The target is a DUF937 domain-containing protein.

Target sequence: MFEKLFMLVKNNAGTAVIDNPAIPVKYHEAVINEASSSIIEVLKNQLETGKVKDLIKFFQFSGIYNNSLVTSIINKFANKLNNFYGIEPASAMLAANSLITPVMEELVKESKDAKNTDFGLSNFISKLSGNRTDMSGLVNQMMVA

Starting minibinder sequence: NDDDDERRRLKRLLTRLLRRLKRRILRRIRDDDDDDDPEAFARYADLASLAIFGFDNEMAEEEDDQDIDNLYFKVRLFRSLLRQ

Folding the sequences together gives this model.
Amino acid sequence: MFEKLFMLVKNNAGTAVIDNPAIPVKYHEAVINEASSSIIEVLKNQLETGKVKDLIKFFQFSGIYNNSLVTSIINKFANKLNNFYGIEPASAMLAANSLITPVMEELVKESKDAKNTDFGLSNFISKLSGNRTDMSGLVNQMMVA
Amino acid sequence: NDDDDERRRLKRLLTRLLRRLKRRILRRIRDDDDDDDPEAFARYADLASLAIFGFDNEMAEEEDDQDIDNLYFKVRLFRSLLRQ
Repeated sequence: MFEKLFMLVKNNAGTAVIDNPAIPVKYHEAVINEASSSIIEVLKNQLETGKVKDLIKFFQFSGIYNNSLVTSIINKFANKLNNFYGIEPASAMLAANSLITPVMEELVKESKDAKNTDFGLSNFISKLSGNRTDMSGLVNQMMVA
Repeated sequence: NDDDDERRRLKRLLTRLLRRLKRRILRRIRDDDDDDDPEAFARYADLASLAIFGFDNEMAEEEDDQDIDNLYFKVRLFRSLLRQ
């Protein structure tokens, strides 16, 4: 579990989940966990399909609005809301956009903070790859080059 | 294999349906003169644009990389948008 990511999701879940009448109270905790899982799953797929450079570019240079990676996360989470929890499709998309967008914005901001060694980009990518030490070195080389 | 061929056939059918639904949504946005509630129309247009952007991104991927469960969800989503 990515503790910092989970806290970012929880901190942004107020309007999108907790105060959202479309999401039954009994599912609030599960939905918050599902948002974290959806982010991790999409980011891991980038690594597993050889798109590490695209992932690094996203964290270093991309805006999050109209971004294909962010949109993929939103769609994956919305699909889970609809398929697993029975949330109406348009409501699921609205909730997913309302939660995922600010979480990804904060995640990018946190990854750029030089003082946050636990959430620096190379450390985050290493955790996505299962704590492979070689991934941290590779990411650092790509960032300098 | 018969299962792989059926899955590819289903993806193509869903893609054709989604392209048709996308055109209908875009026509609604283009042709809808929302004199009554401009904020509701803006929210609808934003949500529809997000949904269509996600579909277009998936169509840029190779067919084997496309997830059929995501295509089914997009059909449900596009139909929901047309009902509003």

All structures here are predictions, and every binding outcome was computed from them, not measured.

## Step 1: F73I

The swap F73I made the modelled interaction much weaker than with the starting design, the first reference. On the binder's third helix, F73 had rested against target A78, N79, N82, P89 and M93. With isoleucine, the binder could no longer be placed reliably. Both side chains are hydrophobic, so the loss suggested that this patch needed the reach or flat face of the ring.

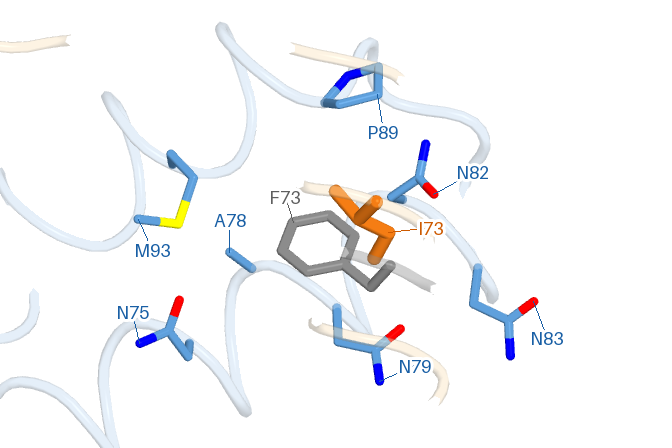
F73I overlaid on the reference pose near target A78, N79, N82 and P89, with the old side chain gray, the new one orange and target residues blue. Each close-up shows one of several predicted models, with close polar atoms joined by dashes; only those that persist from model to model count as bonds in the text.

## Step 2: F53H and F73K

Together, F53H and F73K sharply weakened the modelled interaction and left the pose uncertain. F53, on the binder's second helix, had lain against target N66, N67, S68 and T71. Histidine offered a smaller, more polar ring there, while lysine replaced the ring at 73 with a flexible, charged chain. Step 1 made the loss of F73 a plausible cause, though F53H was not tested separately.

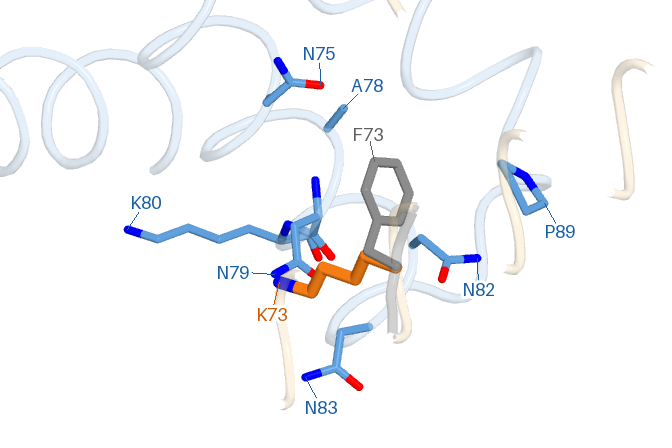
F73K overlaid on the reference pose, with target A78, N79, N82 and P89.

## Step 3: N57Y and R76S

With N57Y and R76S, the predicted interaction was far weaker. Binder N57, on the second helix, had touched target S68, and binder R76, on the third, had hydrogen-bonded to target N82. No dependable pose emerged. Serine was probably too short to replace arginine's bond, and tyrosine may have crowded its site, but either could have been responsible.

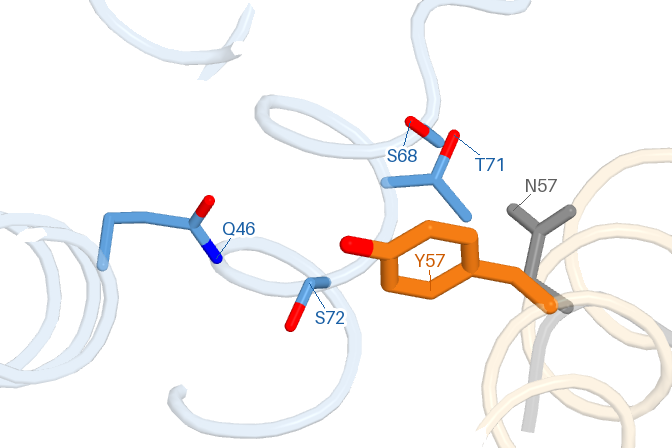
N57Y beside target S68, T71 and S72.

## Step 4: L47M and K74Y

The modelled interaction weakened when L47M was paired with K74Y. On the binder's second helix, L47 had contacted target A90 and M93, whereas methionine met M93 and L94. On the third helix, K74 had only grazed target N75, but tyrosine leaned against it and formed a hydrogen bond. That extra bond did not make a better design, and the shifted hydrophobic contact at 47 was one possible cost.

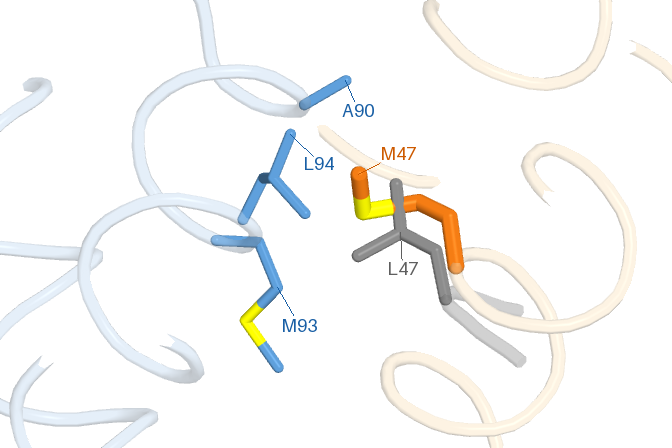
L47M with target A90, M93 and L94.

## Step 5: L47M and F53R

Combining L47M with F53R also gave a weaker modelled interaction. Methionine replaced the branched leucine beside target A90 and M93, and arginine replaced the ring beside target N66 and T71. The pose was too uncertain to show new contacts. L47M was common to this step and the previous one, which raised suspicion without proving it responsible.

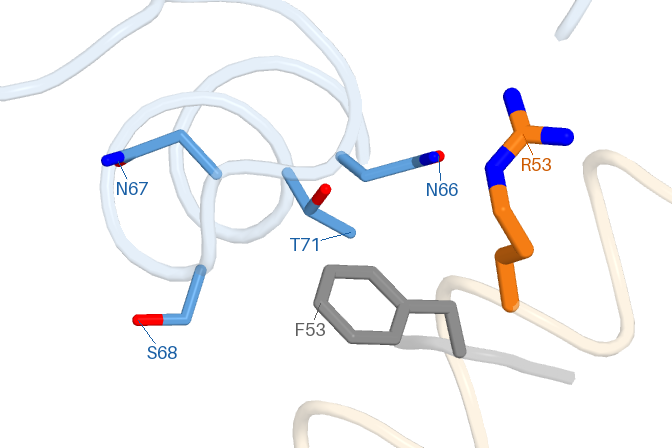
F53R near target N66, N67, S68 and T71.

## Step 6: R76H

On its own, R76H weakened the predicted interaction. The binder's arginine had reached the amide-bearing target residue N82 with a hydrogen bond, and the histidine variant had no trustworthy placement. Histidine can form hydrogen bonds too, but it is shorter and mostly uncharged. Arginine's length or charge therefore seemed to matter, which also fitted the serine result in step 3.

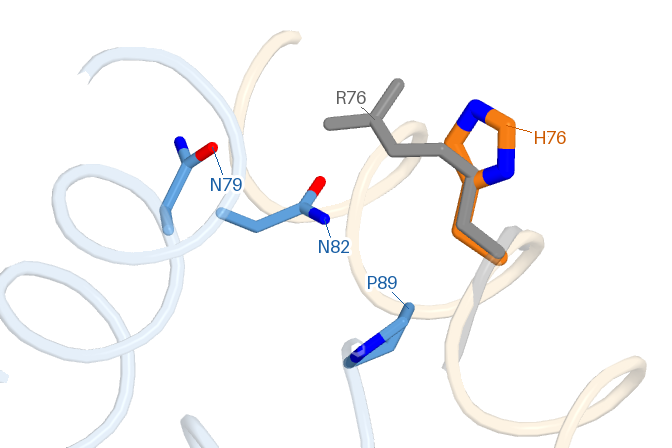
R76H with target N79, N82 and P89.

## Step 7: F53L and N57E

The pair F53L and N57E left the modelled interaction about the same, and the reference stayed. Leucine gave up most of binder F53's contacts and only brushed target T71. Glutamate at 57 kept target S68, added T71 and hydrogen-bonded to S72, while binder L50 also reached T71. Gains may have offset losses, and the ring at 53 was evidently dispensable in this combination.

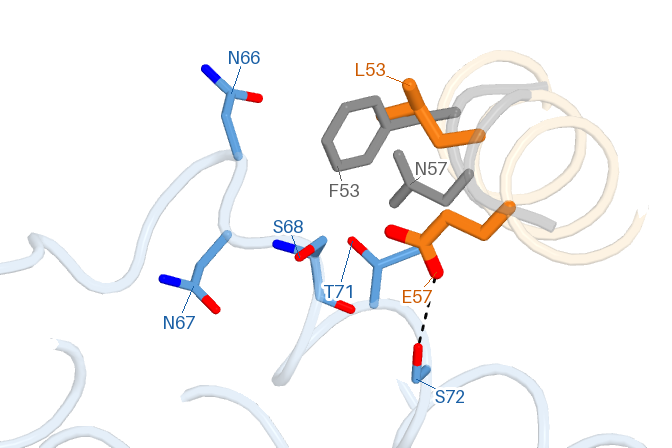
F53L and N57E facing target N66, N67, S68, T71 and S72.

## Step 8: N57A and F73L

A much weaker modelled interaction followed N57A and F73L, with no credible pose. Alanine shortened the side chain facing target S68, and leucine removed the ring that had spanned the patch from target A78 to M93. The swaps were not separated, but the result agreed with step 1 in suggesting that hydrophobicity alone was insufficient at binder position 73.

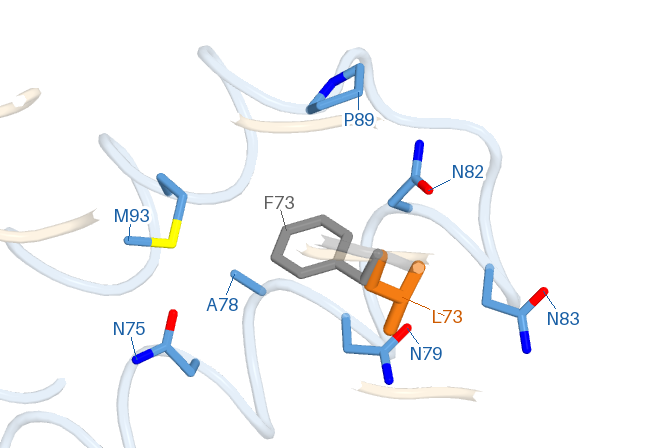
F73L overlaid on the reference pose, with target A78, N79, N82, P89 and M93.

## Step 9: K74E and L77K

K74E and L77K greatly weakened the predicted interaction, and the binder's position became unclear. The first reversed a charge that had made little contact with target N75. The second put a charge on the third helix where leucine had covered target P89, A90 and M93. Burying lysine against such nonpolar residues costs it favorable contacts with water, making L77K the likelier culprit.

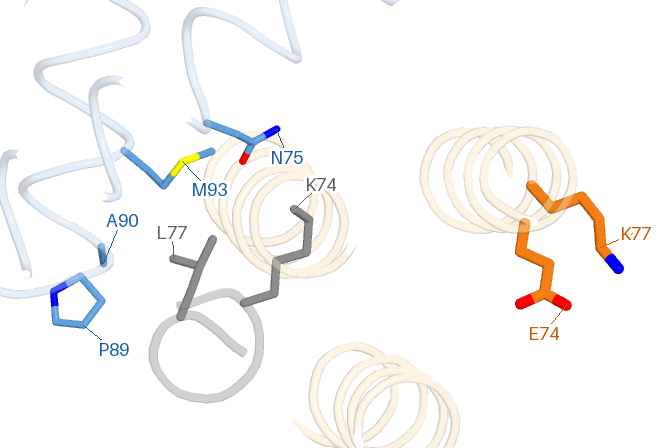
L77K and K74E overlaid on the reference pose, with target N75, P89, A90 and M93.

## Step 10: K74N

The modelled interaction grew stronger with K74N, and this design became the reference. Lysine had only skimmed target N75, and asparagine made no persistent target contact. Elsewhere, binder N57 gained a hydrogen bond to the backbone of target S68. The contacts at 74 did not explain the gain, although a shorter, neutral side chain may have let the binder settle differently.

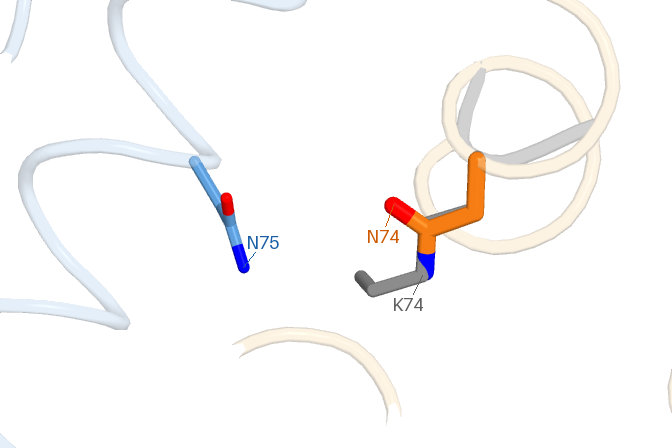
K74N beside target N75.

## Step 11: G54A

Adding G54A strengthened the modelled interaction, so it joined K74N in the reference. Glycine, on the binder's second helix, had hardly reached target T71 and N75, whereas alanine's methyl group sat against N75. Binder N74 now hydrogen-bonded to that same residue, and binder L77 made contact with target A90. Alanine probably filled a small gap, and it may also have steadied the helix, since it favors helical structure more than glycine does.

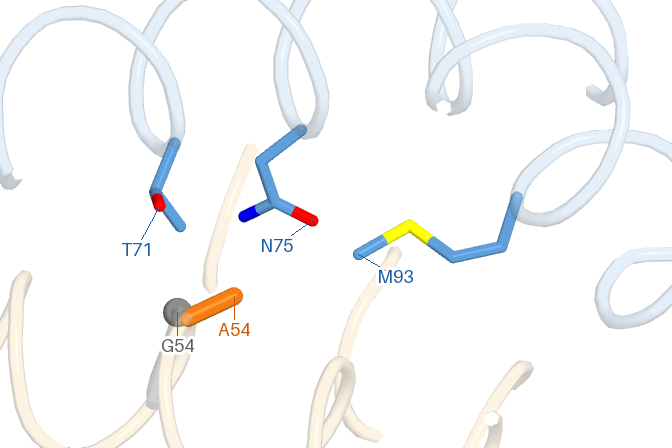
G54A with target T71, N75 and M93.

## Step 12: A54G and Q84K

Making A54G together with Q84K weakened the predicted interaction. Glycine again scarcely met target T71 and N75, and both the binder N74 bond to N75 and the binder L77 contact with A90 disappeared. At the binder's C-terminus, lysine stayed as marginal to target E88 and A90 as glutamine had been. This reversal of step 11 pointed to the missing methyl group, so A54 and Q84 were retained.

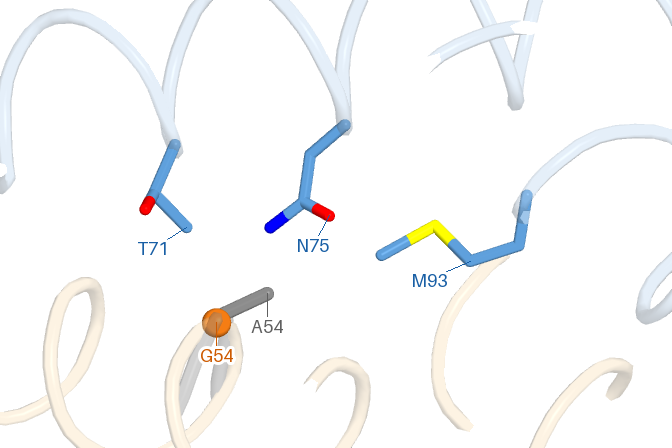
A54G with target T71, N75 and M93.

## Step 13: F73Q

F73Q left the modelled interaction far weaker than the reference's. Binder F73 had by now been lying against target N75, A78, N79, N82 and P89, and glutamine yielded no reliable pose. An amide might seem a natural partner for a patch rich in asparagine. However, amide groups can also stack against aromatic rings, and a flexible glutamine probably could not replace that broad, rigid surface.

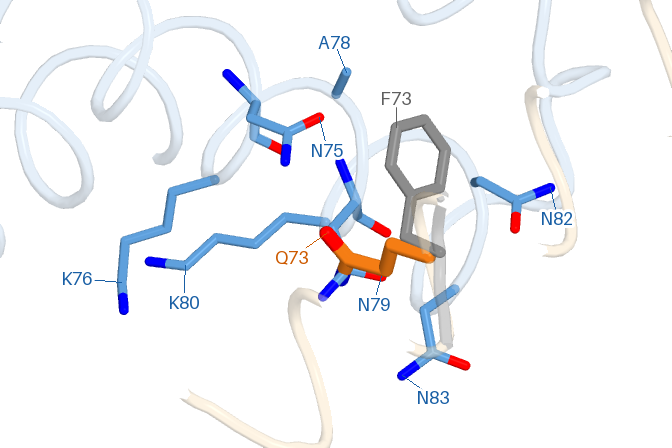
F73Q overlaid on the reference pose, with target N75, A78, N79 and N82.

## Step 14: D69L and L77K

With D69L and L77K, the computed interaction weakened greatly and the placement was again doubtful. Binder D69, on the third helix, had been only a distant neighbor of target N79, while binder L77 had been seated on target P89, A90 and M93. L77K had now accompanied a large loss with two different partners, supporting the inference that this patch needed a nonpolar residue.

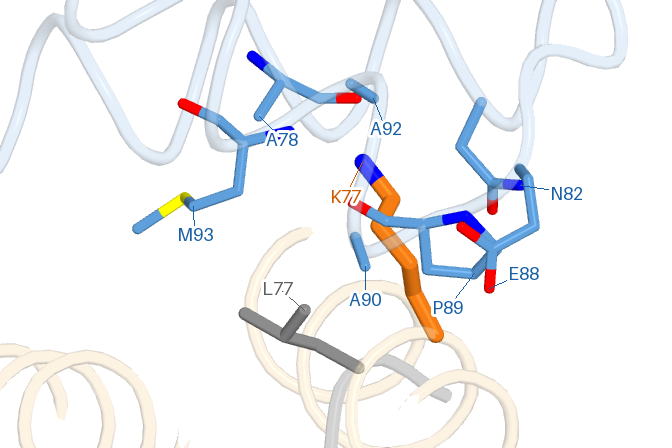
L77K overlaid on the reference pose, with target P89, A90 and M93.

## Step 15: S80I

The single swap S80I made the modelled interaction much weaker. Near the end of the binder's third helix, serine had hydrogen-bonded to target E88 and touched P89. Isoleucine made only glancing contact with E88 and A90, and a new bond from binder R76 to target N83 did not compensate. The likely costs were the lost hydroxyl and a bulky, nonpolar group beside a carboxylate.

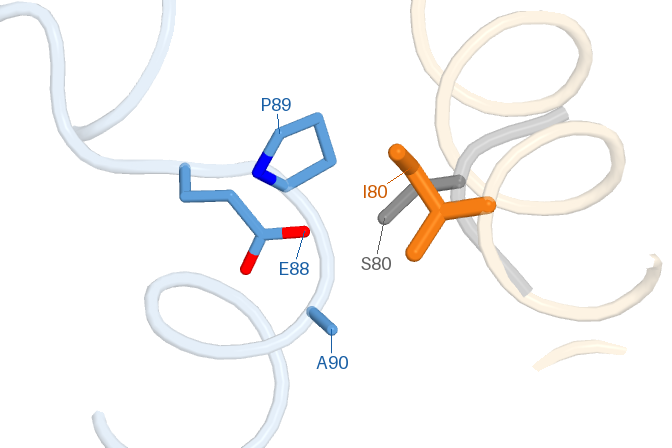
S80I beside target E88, P89 and A90.

## Step 16: F53R and N57V

F53R and N57V together produced a stronger modelled interaction, and both entered the reference. Binder F53 had touched target N66, N67 and T71. Arginine kept contact with N66 and T71 and hydrogen-bonded to both, which suited this polar surface. Valine gave up binder N57's bonds to target S72 and the S68 backbone, but nestled against S68 and T71.

Neither swap could be credited alone. F53R had been part of a weaker design in step 5, so its value may have depended on its neighbors, or L47M may have masked it.

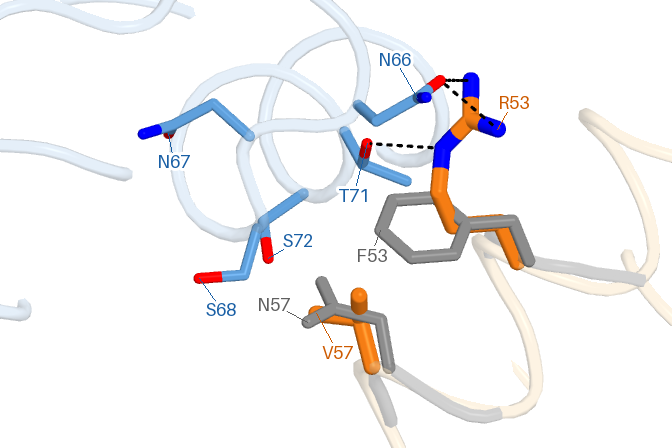
F53R and N57V facing target N66, N67, S68, T71 and S72.

## Step 17: L47M and D67W

The predicted interaction became weaker with L47M and D67W, and neither was kept. Binder L47 had covered target A90, M93 and L94, and methionine lost A90, as in step 4. In a binder loop, D67 had lightly touched target K76, while tryptophan found no lasting contact. New hydrogen bonds from binder E58 to target N75 and binder Q66 to target K76 did not offset the change. Every design with L47M had fared worse, though it was never tested alone.

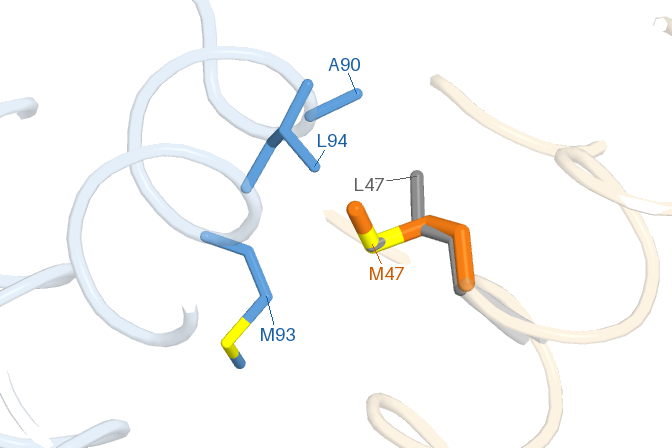
L47M with target A90, M93 and L94.

## What the target wants

The best design came from step 16. It carried F53R, G54A, N57V and K74N, and its modelled interaction was much stronger than the starting design's, with a confidently predicted interface.

Final sequence: NDDDDERRRLKRLLTRLLRRLKRRILRRIRDDDDDDDPEAFARYADLASLAIRAFDVEMAEEEDDQDIDNLYFNVRLFRSLLRQ

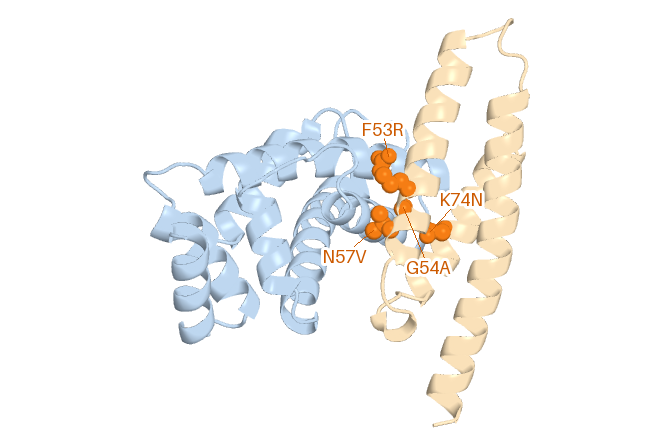
The final complex, with the target pale blue, the binder pale orange and side chains that differ from the start as orange spheres.

The predictions favored a hydrophobic core on the binder: phenylalanine at 73 against target N75, A78, N79, N82 and P89, with leucines at 47, 50 and 77 gathered around target M93. On the second helix, they favored a small alanine at 54 against target N75, and the pairing of R53, bonded to target N66 and T71, with V57 against target S68 and T71.

Around this core, the models preferred polar side chains of suitable reach: binder N74 for target N75, a long R76 for target N82 and a small S80 hydroxyl for target E88. Binder N70 also bonded to target N79, and binder E61 formed a salt bridge with target K51, though neither these positions nor L50 were varied.

The predictions argued most clearly against losing the ring at binder position 73, shortening R76 or putting a bulky hydrophobic residue at 80. Glycine at 54 was also disfavored, as were lysine at 77 and methionine at 47, on evidence from paired swaps. Extra hydrogen bonds did not rescue designs that had lost contacts at these positions.